# Substitutions in a minibinder against an Amphi-Trp domain protein

The target is an Amphi-Trp domain-containing protein from Halobacteria.

Target sequence: MAEAGTDPTVIESLAVTTEDVVAAVEASDRDRRDAVLRVTPPFSPRMRARLHVEGGEGTYEGPEPIHVEPRAFVSDDVPRFPGRGAERWRSSVRDALQKRVILDTCSGRLTVRVSYLG

Starting minibinder sequence: SDVLDPEESEEENAEQIRLHYRYLVKELGMSWREFLRRLGREGRRFFRRHHPAIAAAAEAAAA

Here is the predicted structure of the unmutated complex.
């Protein structure tokens, strides 16, 4: 018997703070690949994504969380983190946030809307 | 709270706050004031409960 909230294809939108996205992209560009944006089940039409650092995964019986690569939220036009002039770069990330992202799930790929908080 | 995930266990959330502190504050240079703001009231209470020494230092530095 299927449990409610196990089907990721019900997701229609993600909410994520702008600050989480900027931090995750900076970390990813610095080759810190253990930082992702995570969507934790149970799944519903409106979900929250949060900065997640690998090594803190819970153990439970249920569907796997969805991990989204940070750069999926940002236009290809934003250059790699420069190491210097970081605040100007962070501003450019905030100006280049994508309105939709593709989620790779066990049930396939789906495109969802993104709402940026803060 | 921007950090606490209500769908995760208390233990996982405590570990995530610690990792966020290391990542955002220690490695990426986020100020303590900004970090505490991200936690919000609920997150700061949780932080003080699970990591009292770090939380005390953070609150002192943010004043």
């Amino acid at each position: 018997m299927a449990e409610a909230g196990t089907d990721p294809t019900v997701i229609e939108s993600l909410a994520v703070t702008t600050e989480d996205v900027v931090a995750a992209v900076e970390a990813s560009d610095r080759d810190r690949r253990d930082a992702v944006l995570r969507v934790t089940p149970p799944f519903s039409p409106r979900m929250r994504a949060r900065l997640h650092v690998e090594g803190g995964e819970g153990t439970y019986e249920g569907p796997e969380p969805i991990h989204v690569e940070p750069r999926a939220f940002v236009s290809d036009d934003v250059p790699r983190f420069p190491g210097r002039g970081a605040e100007r770069w962070r501003s450019s990330v905030r100006d280049a946030l994508q309105k939709r992202v593709i989620l790779d799930t066990c049930s396939g790929r789906l495109t969802v809307r993104v709402s940026y908080l803060g | 709270s921007d950090v606490l995930d209500p769908e995760e266990s208390e233990e996982e959330n405590a570990e995530q706050i610690r990792l966020h502190y290391r990542y955002l504050v220690k490695e990426l240079g986020m100020s303590w004031r900004e970090f505490l703001r991200r936690l919000g009231r609920e997150g700061r209470r949780f932080f003080r409960r699970h990591h009292p020494a770090i939380a005390a230092a953070a609150e002192a530095a943010a004043a």

Every structure and every effect on binding described here comes from a computational prediction, and none has been measured.

## D2E and H20W

The first candidate combines D2E with H20W and is expected to reduce affinity greatly. In the starting binder, loop residue Asp2 lies against target Thr17 and forms a salt bridge with target Arg48. His20, on the binder's first helix, rests on target Leu51 and hydrogen-bonds to its backbone. The variant cannot be placed reliably, and neither substitution can be blamed alone. The starting design stays.

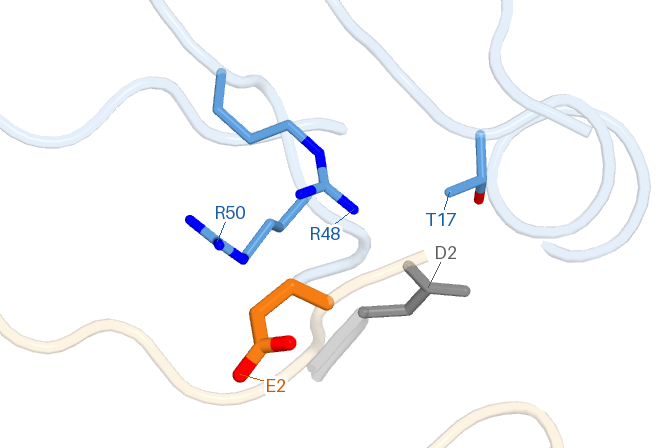
D2E overlaid on the earlier pose, with the old side chain gray, the new one orange, and target Thr17, Arg48 and Arg50 blue. Throughout, dashed lines are the polar contacts of just the one model drawn; the text goes by what most predictions agree on, which may be fewer bonds.

## L28Y

L28Y is also expected to reduce affinity relative to the start. Binder Leu28, on the first helix, nestles against Ala23, Glu26 and Arg30 of a target helix. With tyrosine the binding mode becomes uncertain, perhaps because the rigid ring fits this surface poorly. Leucine is kept.

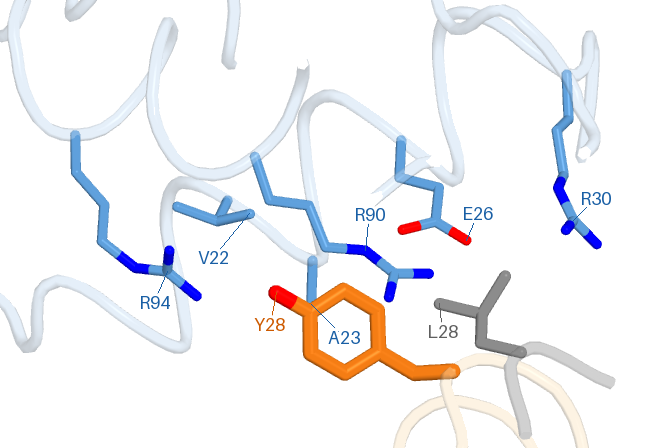
L28Y beside target Ala23, Glu26, Arg30 and Arg90.

## L24I

A large reduction in affinity is expected from L24I. Leu24 of the binder's first helix touches target Leu51, whereas the isoleucine variant has no dependable placement. Isoleucine is similarly hydrophobic but branches next to the backbone, which may suit either the helix or this contact less well. The candidate is dropped.

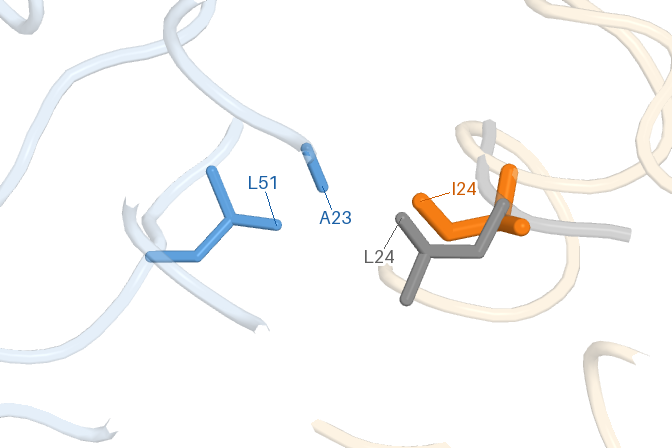
L24I with target Ala23 and Leu51.

## L28E and R37Y

Together, L28E and R37Y are expected to reduce affinity sharply, so the start remains the best design so far. The first puts an acid where binder Leu28 meets target Glu26. The second removes the charge that pairs Arg37, on the binder's second helix, with target Glu19. Either could be costly, but the modelled complex is too uncertain to say.

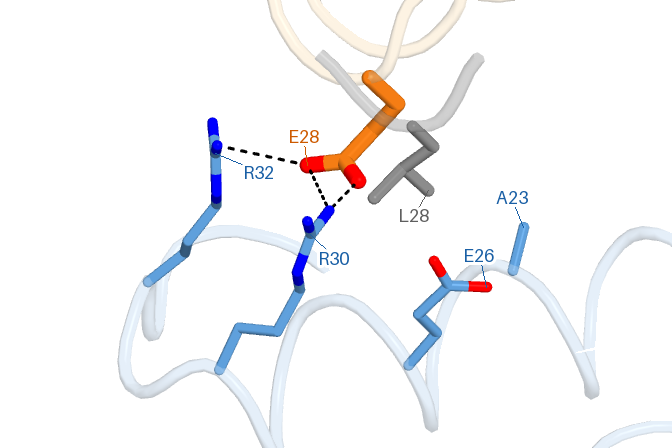
L28E among target Ala23, Glu26, Arg30 and Arg32.

## L4Q

L4Q is expected to reduce affinity and is set aside. Leu4, in the binder's N-terminal loop, hydrogen-bonds to target Arg50 through its own backbone. Glutamine could do the same, so this contact does not explain why the variant lacks a well-defined position on the target.

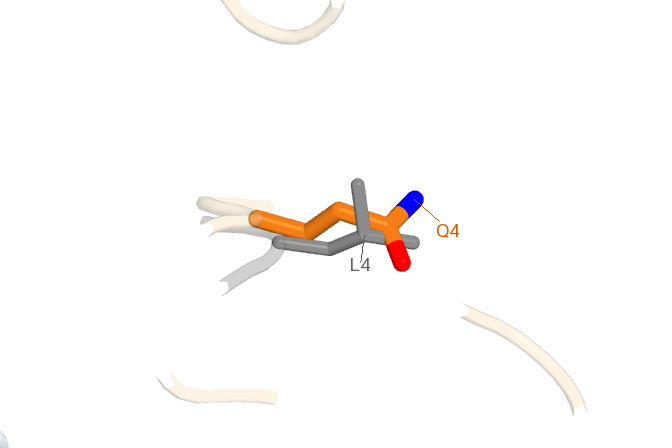
L4Q overlaid on the earlier pose, with no target residue near enough to draw.

## H20R

H20R is expected to enhance affinity and gives a new best design so far. Binder Arg20 preserves histidine's packing on target Leu51 and the hydrogen bond to its backbone, while adding a salt bridge to target Asp20. The longer, positively charged side chain probably helps by serving both partners at once. Meanwhile, binder Arg38 gives up its own bridge to that aspartate and settles against target Glu19.

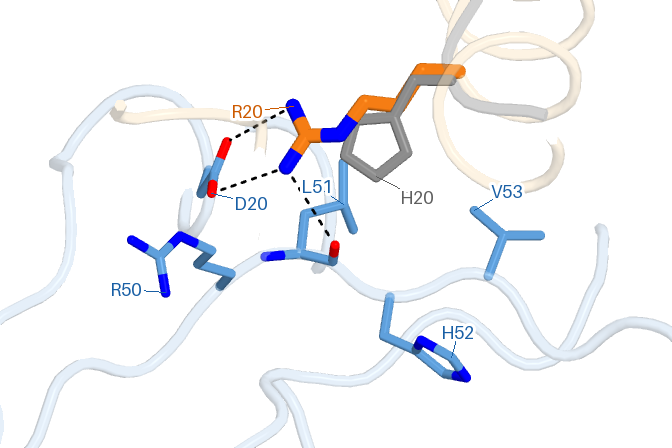
H20R with target Asp20, Arg50, Leu51 and His52.

## R22D

Added to the Arg20 design, R22D is expected to reduce affinity. Arg22, on the binder's first helix, has no consistent partner at this stage. An aspartate might seem a good match for nearby target Arg33, but it only grazes that residue, and binder Arg20 loses its hydrogen bond to the target Leu51 backbone. That indirect loss may be the cost, and Arg22 stays.

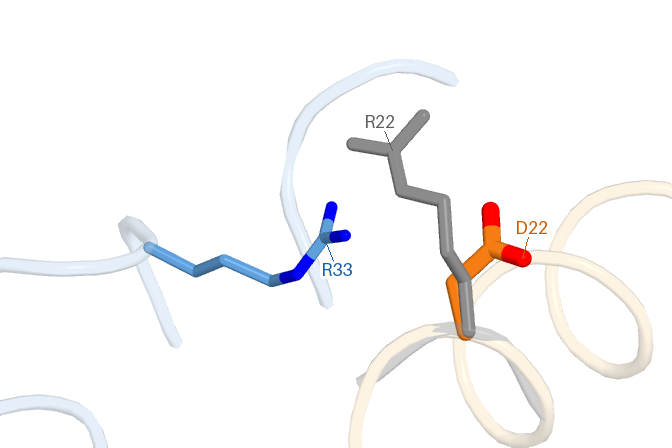
R22D next to target Arg33.

## E7G

E7G is expected to enhance affinity and is carried forward with H20R. Glu7 in the binder's loop lies against target Thr40 and Pro42, while glycine merely brushes Thr40 and Pro41. The new contacts appear elsewhere: binder Asp5 packs against target Thr40, and binder Gln16 hydrogen-bonds to target His52. Glycine's flexibility may let the surrounding chain seat itself better.

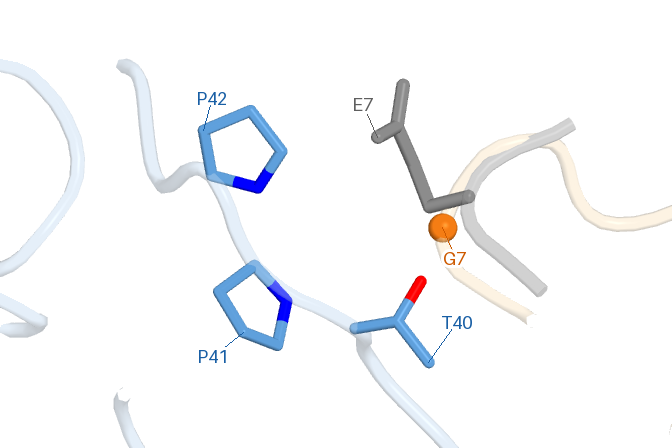
E7G beside target Thr40, Pro41 and Pro42.

## E8D and Y23W

The candidate with E8D and Y23W is expected to reduce affinity greatly, and neither substitution is kept. In the binder's loop, Asp8 retains glutamate's salt bridge to target Arg38 but no longer rests on target Thr40. On the first helix, Trp23 still touches target Ala27 and reaches Val53, but loses tyrosine's hydrogen bond to the Ala27 backbone. Binder Leu24 also comes away from target Leu51.

New contacts from binder Asp2 and Asp5 apparently do not compensate. The bulky indole may unseat the helix, though its effect cannot be separated from that of E8D.

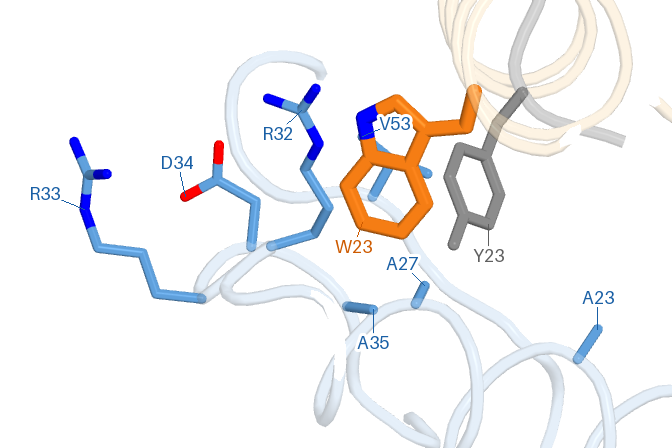
Y23W with target Ala27, Arg32, Arg33 and Val53.

## Q16H and R20V

Pairing Q16H with R20V is expected to reduce affinity steeply. Both sit where the binder's first helix meets a target strand. Binder Gln16 hydrogen-bonds to target His52 and the Val53 backbone, and binder Arg20 engages target Asp20 and Leu51. Valine cannot reproduce arginine's polar contacts, but histidine may contribute to the loss too. No credible complex emerges, and the pair is discarded.

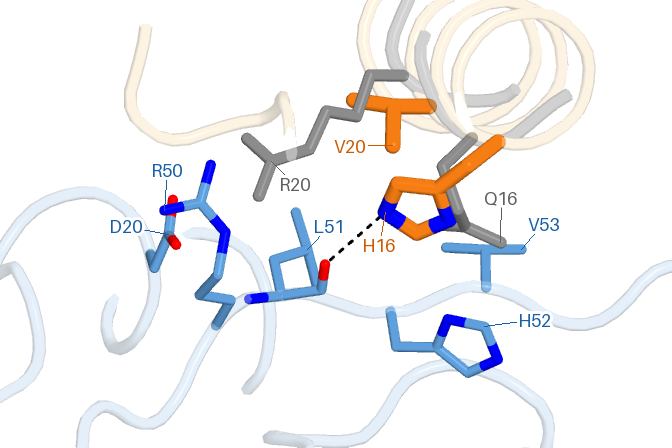
Q16H and R20V facing target Asp20, Leu51, His52 and Val53.

## E8A

With E8A, affinity is expected to stay about the same. Binder Glu8 bridges to target Arg38 and lies against Thr40, whereas alanine scarcely reaches target Arg38 and Tyr60. Binder Asp5 and Glu12 now pair with that arginine, and Glu12 also hydrogen-bonds to the backbone of target Gly58. Neighbouring acids seem to cover the loss, but with no net gain Glu8 remains.

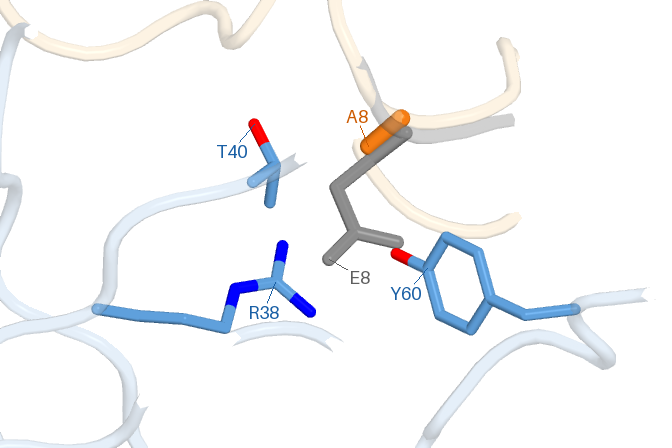
E8A near target Arg38, Thr40 and Tyr60.

## E8P

E8P is expected to reduce affinity greatly and is not retained. The binder's placement becomes unreliable. Since alanine is tolerated here, losing glutamate's contacts with target Arg38 and Thr40 is unlikely to be the whole cause. More plausibly, proline's ring restricts a backbone shape that the loop needs.

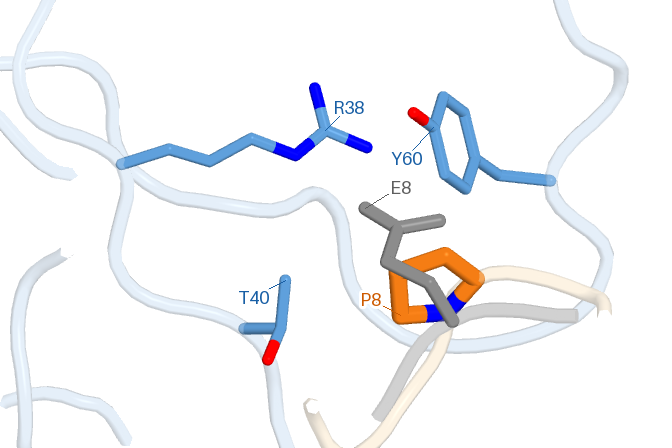
E8P overlaid on the earlier pose, near target Arg38, Thr40 and Tyr60.

## R20K and Y23L

R20K and Y23L together are expected to enhance affinity, and both join Gly7 in the best design so far. Binder Lys20 keeps the packing and hydrogen bond with target Leu51 but lacks the salt bridge to target Asp20. Binder Leu23 gives up tyrosine's hydrogen bond, stays against target Ala27 and adds contact with Arg33. Binder Asp5 stops packing on target Thr40. A compact aliphatic side chain may suit the alanine and the arginine's hydrocarbon stem, although this candidate alone cannot apportion the credit.

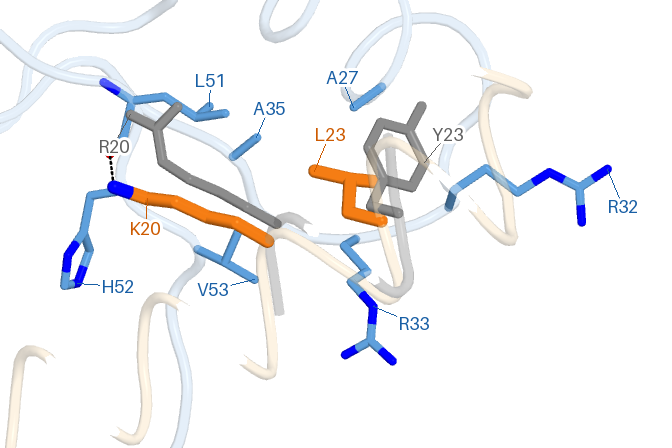
R20K and Y23L with target Ala27, Arg33, Leu51 and Val53.

## L24R

L24R is expected to leave affinity essentially unchanged, so leucine stays. Binder Arg24 maintains leucine's contact with target Leu51 and adds a salt bridge to target Asp20, while binder Glu34 no longer sits near the like-charged target Glu19. These apparent gains may be offset by the cost of taking a charged group out of water.

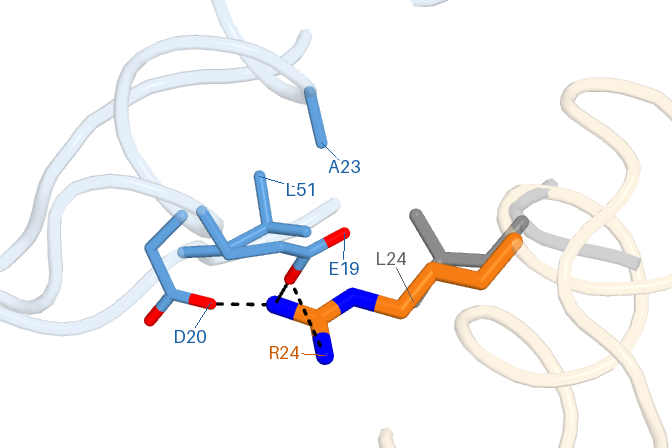
L24R among target Glu19, Asp20, Ala23 and Leu51.

## L28S

Little change in affinity is expected from L28S, and it is not adopted. Serine trades leucine's packing against target Ala23, Glu26 and Arg30 for a hydrogen bond to Glu26, and binder Arg22 comes to rest on target Arg33. The exchange looks roughly even, suggesting that position 28 need not be hydrophobic.

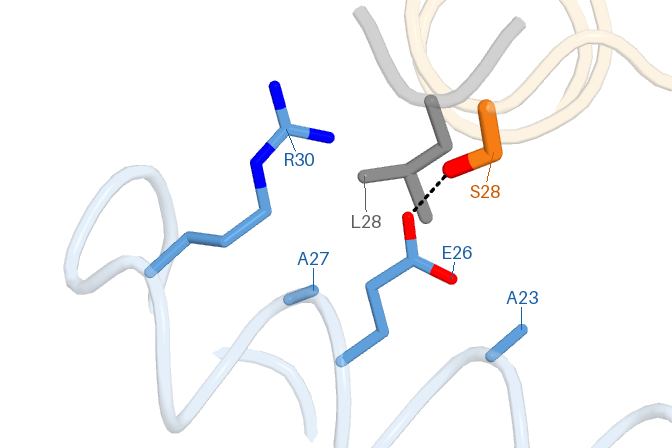
L28S beside target Ala23, Glu26, Ala27 and Arg30.

## Q16Y

Q16Y is expected to have about the same affinity as the best design so far. Binder Gln16 contacts target His52 and the Val53 backbone. Tyrosine instead hydrogen-bonds to target Asp20 and lies against Asp20, Arg50 and Leu51, and the binder shifts.

The binder's loop loses the Asp2 salt bridge to target Arg48 and the hydrogen bonds from Leu4 and Asp5. In return, binder Asn13 bonds to target Arg50, Lys20 pairs with target Glu19, and the Asp2 backbone bonds to target Arg48. The two arrangements seem comparable, and Gln16 is kept.

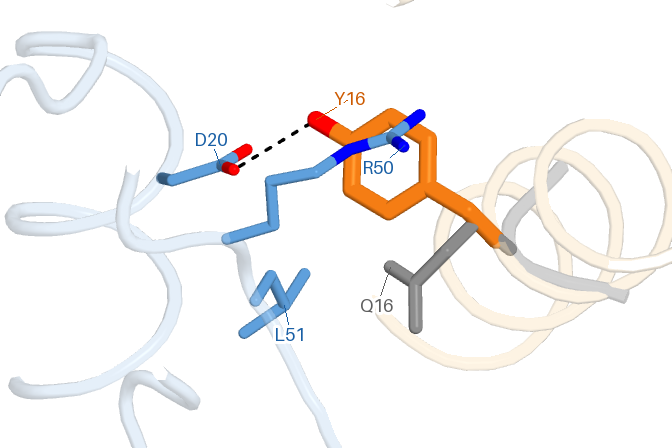
Q16Y with the old binder overlaid on the new pose, beside target Asp20, Arg50 and Leu51.

## L24Y

L24Y is expected to reduce affinity sharply and is rejected. Tyrosine leaves leucine's partner, target Leu51, to lie on target Ala23 and hydrogen-bond to Asp20 and the Glu19 backbone. Binder Gln16 also loses its packing against target His52. The new bonds to the target helix probably fail to repay the contact lost along the strand.

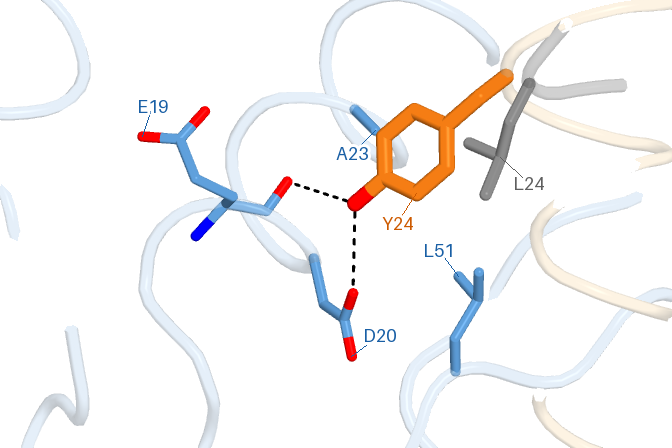
L24Y with target Glu19, Asp20, Ala23 and Leu51.

## Q16T

Q16T is expected to reduce affinity, so glutamine remains. Threonine only skims target His52 and Gly56, and appears too short for glutamine's hydrogen bond to the target Val53 backbone. Binder Lys20 also stops packing against target Leu51. Added contacts from binder Glu8 and Glu12 do not seem to make up the difference.

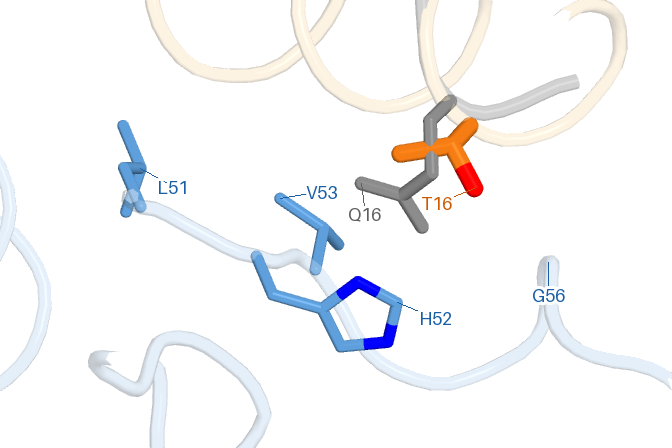
Q16T near target Leu51, His52, Val53 and Gly56.

## K20R

K20R is expected to enhance affinity and is kept. Binder Arg20 holds target Leu51 as lysine does and restores the salt bridge to target Asp20, while binder Asp5 again packs on target Thr40. Because arginine outranks lysine when Leu23 is present, the earlier gain from R20K with Y23L most likely comes from the leucine.

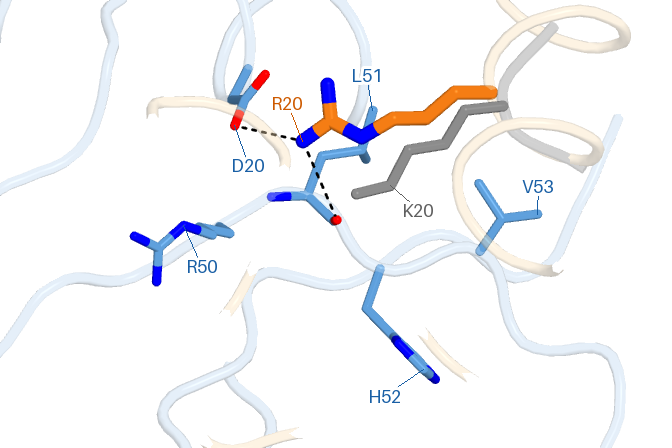
K20R with target Asp20, Arg50, Leu51 and His52.

## The design with E7G, H20R and Y23L

The best design overall carries E7G, H20R and Y23L. Together they are expected to enhance affinity greatly over the start, and the interface is predicted with confidence.

Final sequence: SDVLDPGESEEENAEQIRLRYRLLVKELGMSWREFLRRLGREGRRFFRRHHPAIAAAAEAAAA

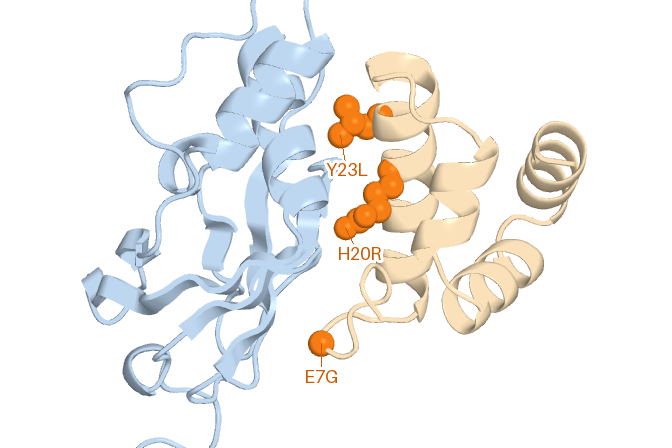
The whole complex, with the target pale blue, the binder pale orange, and E7G, H20R and Y23L as orange spheres.

## What this target wants from a binder

The predictions favor a helix that hydrogen-bonds to the target's Leu51 to Val53 strand. Glutamine at binder position 16 reaches target His52 and the Val53 backbone, with binder Leu19 packed on Val53. At position 20, arginine does best, joining the target's Leu51 backbone to its Asp20.

Farther along the binder helix, the predictions favor leucine at position 23, against target Ala27 and Arg33, with binder Glu27 pairing with that arginine. Position 28 accepts leucine or serine beside target Glu26. Position 24 accepts leucine or arginine and is sensitive to shape, even though Leu24 has no steady contact in the final model. From the second helix, binder Arg38 pairs with target Glu19.

In the N-terminal loop, the predictions favor acids facing the target's arginines: binder Asp2, Asp5 and Glu8 meet target Arg48, Arg50 and Arg38, respectively. Glu8 can give way to alanine, apparently because other acids step in, and glycine is preferred to glutamate at position 7.

The single substitutions to avoid, by predicted affinity, are above all proline at 8 and isoleucine or tyrosine at 24, followed by glutamine at 4, threonine at 16, aspartate at 22 and tyrosine at 28. Tryptophan at 20 or 23 and valine at 20 are suspect, but appear only in pairs. Extra polar contacts do not by themselves raise predicted affinity, and every favored change keeps the binder's hold on the target strand.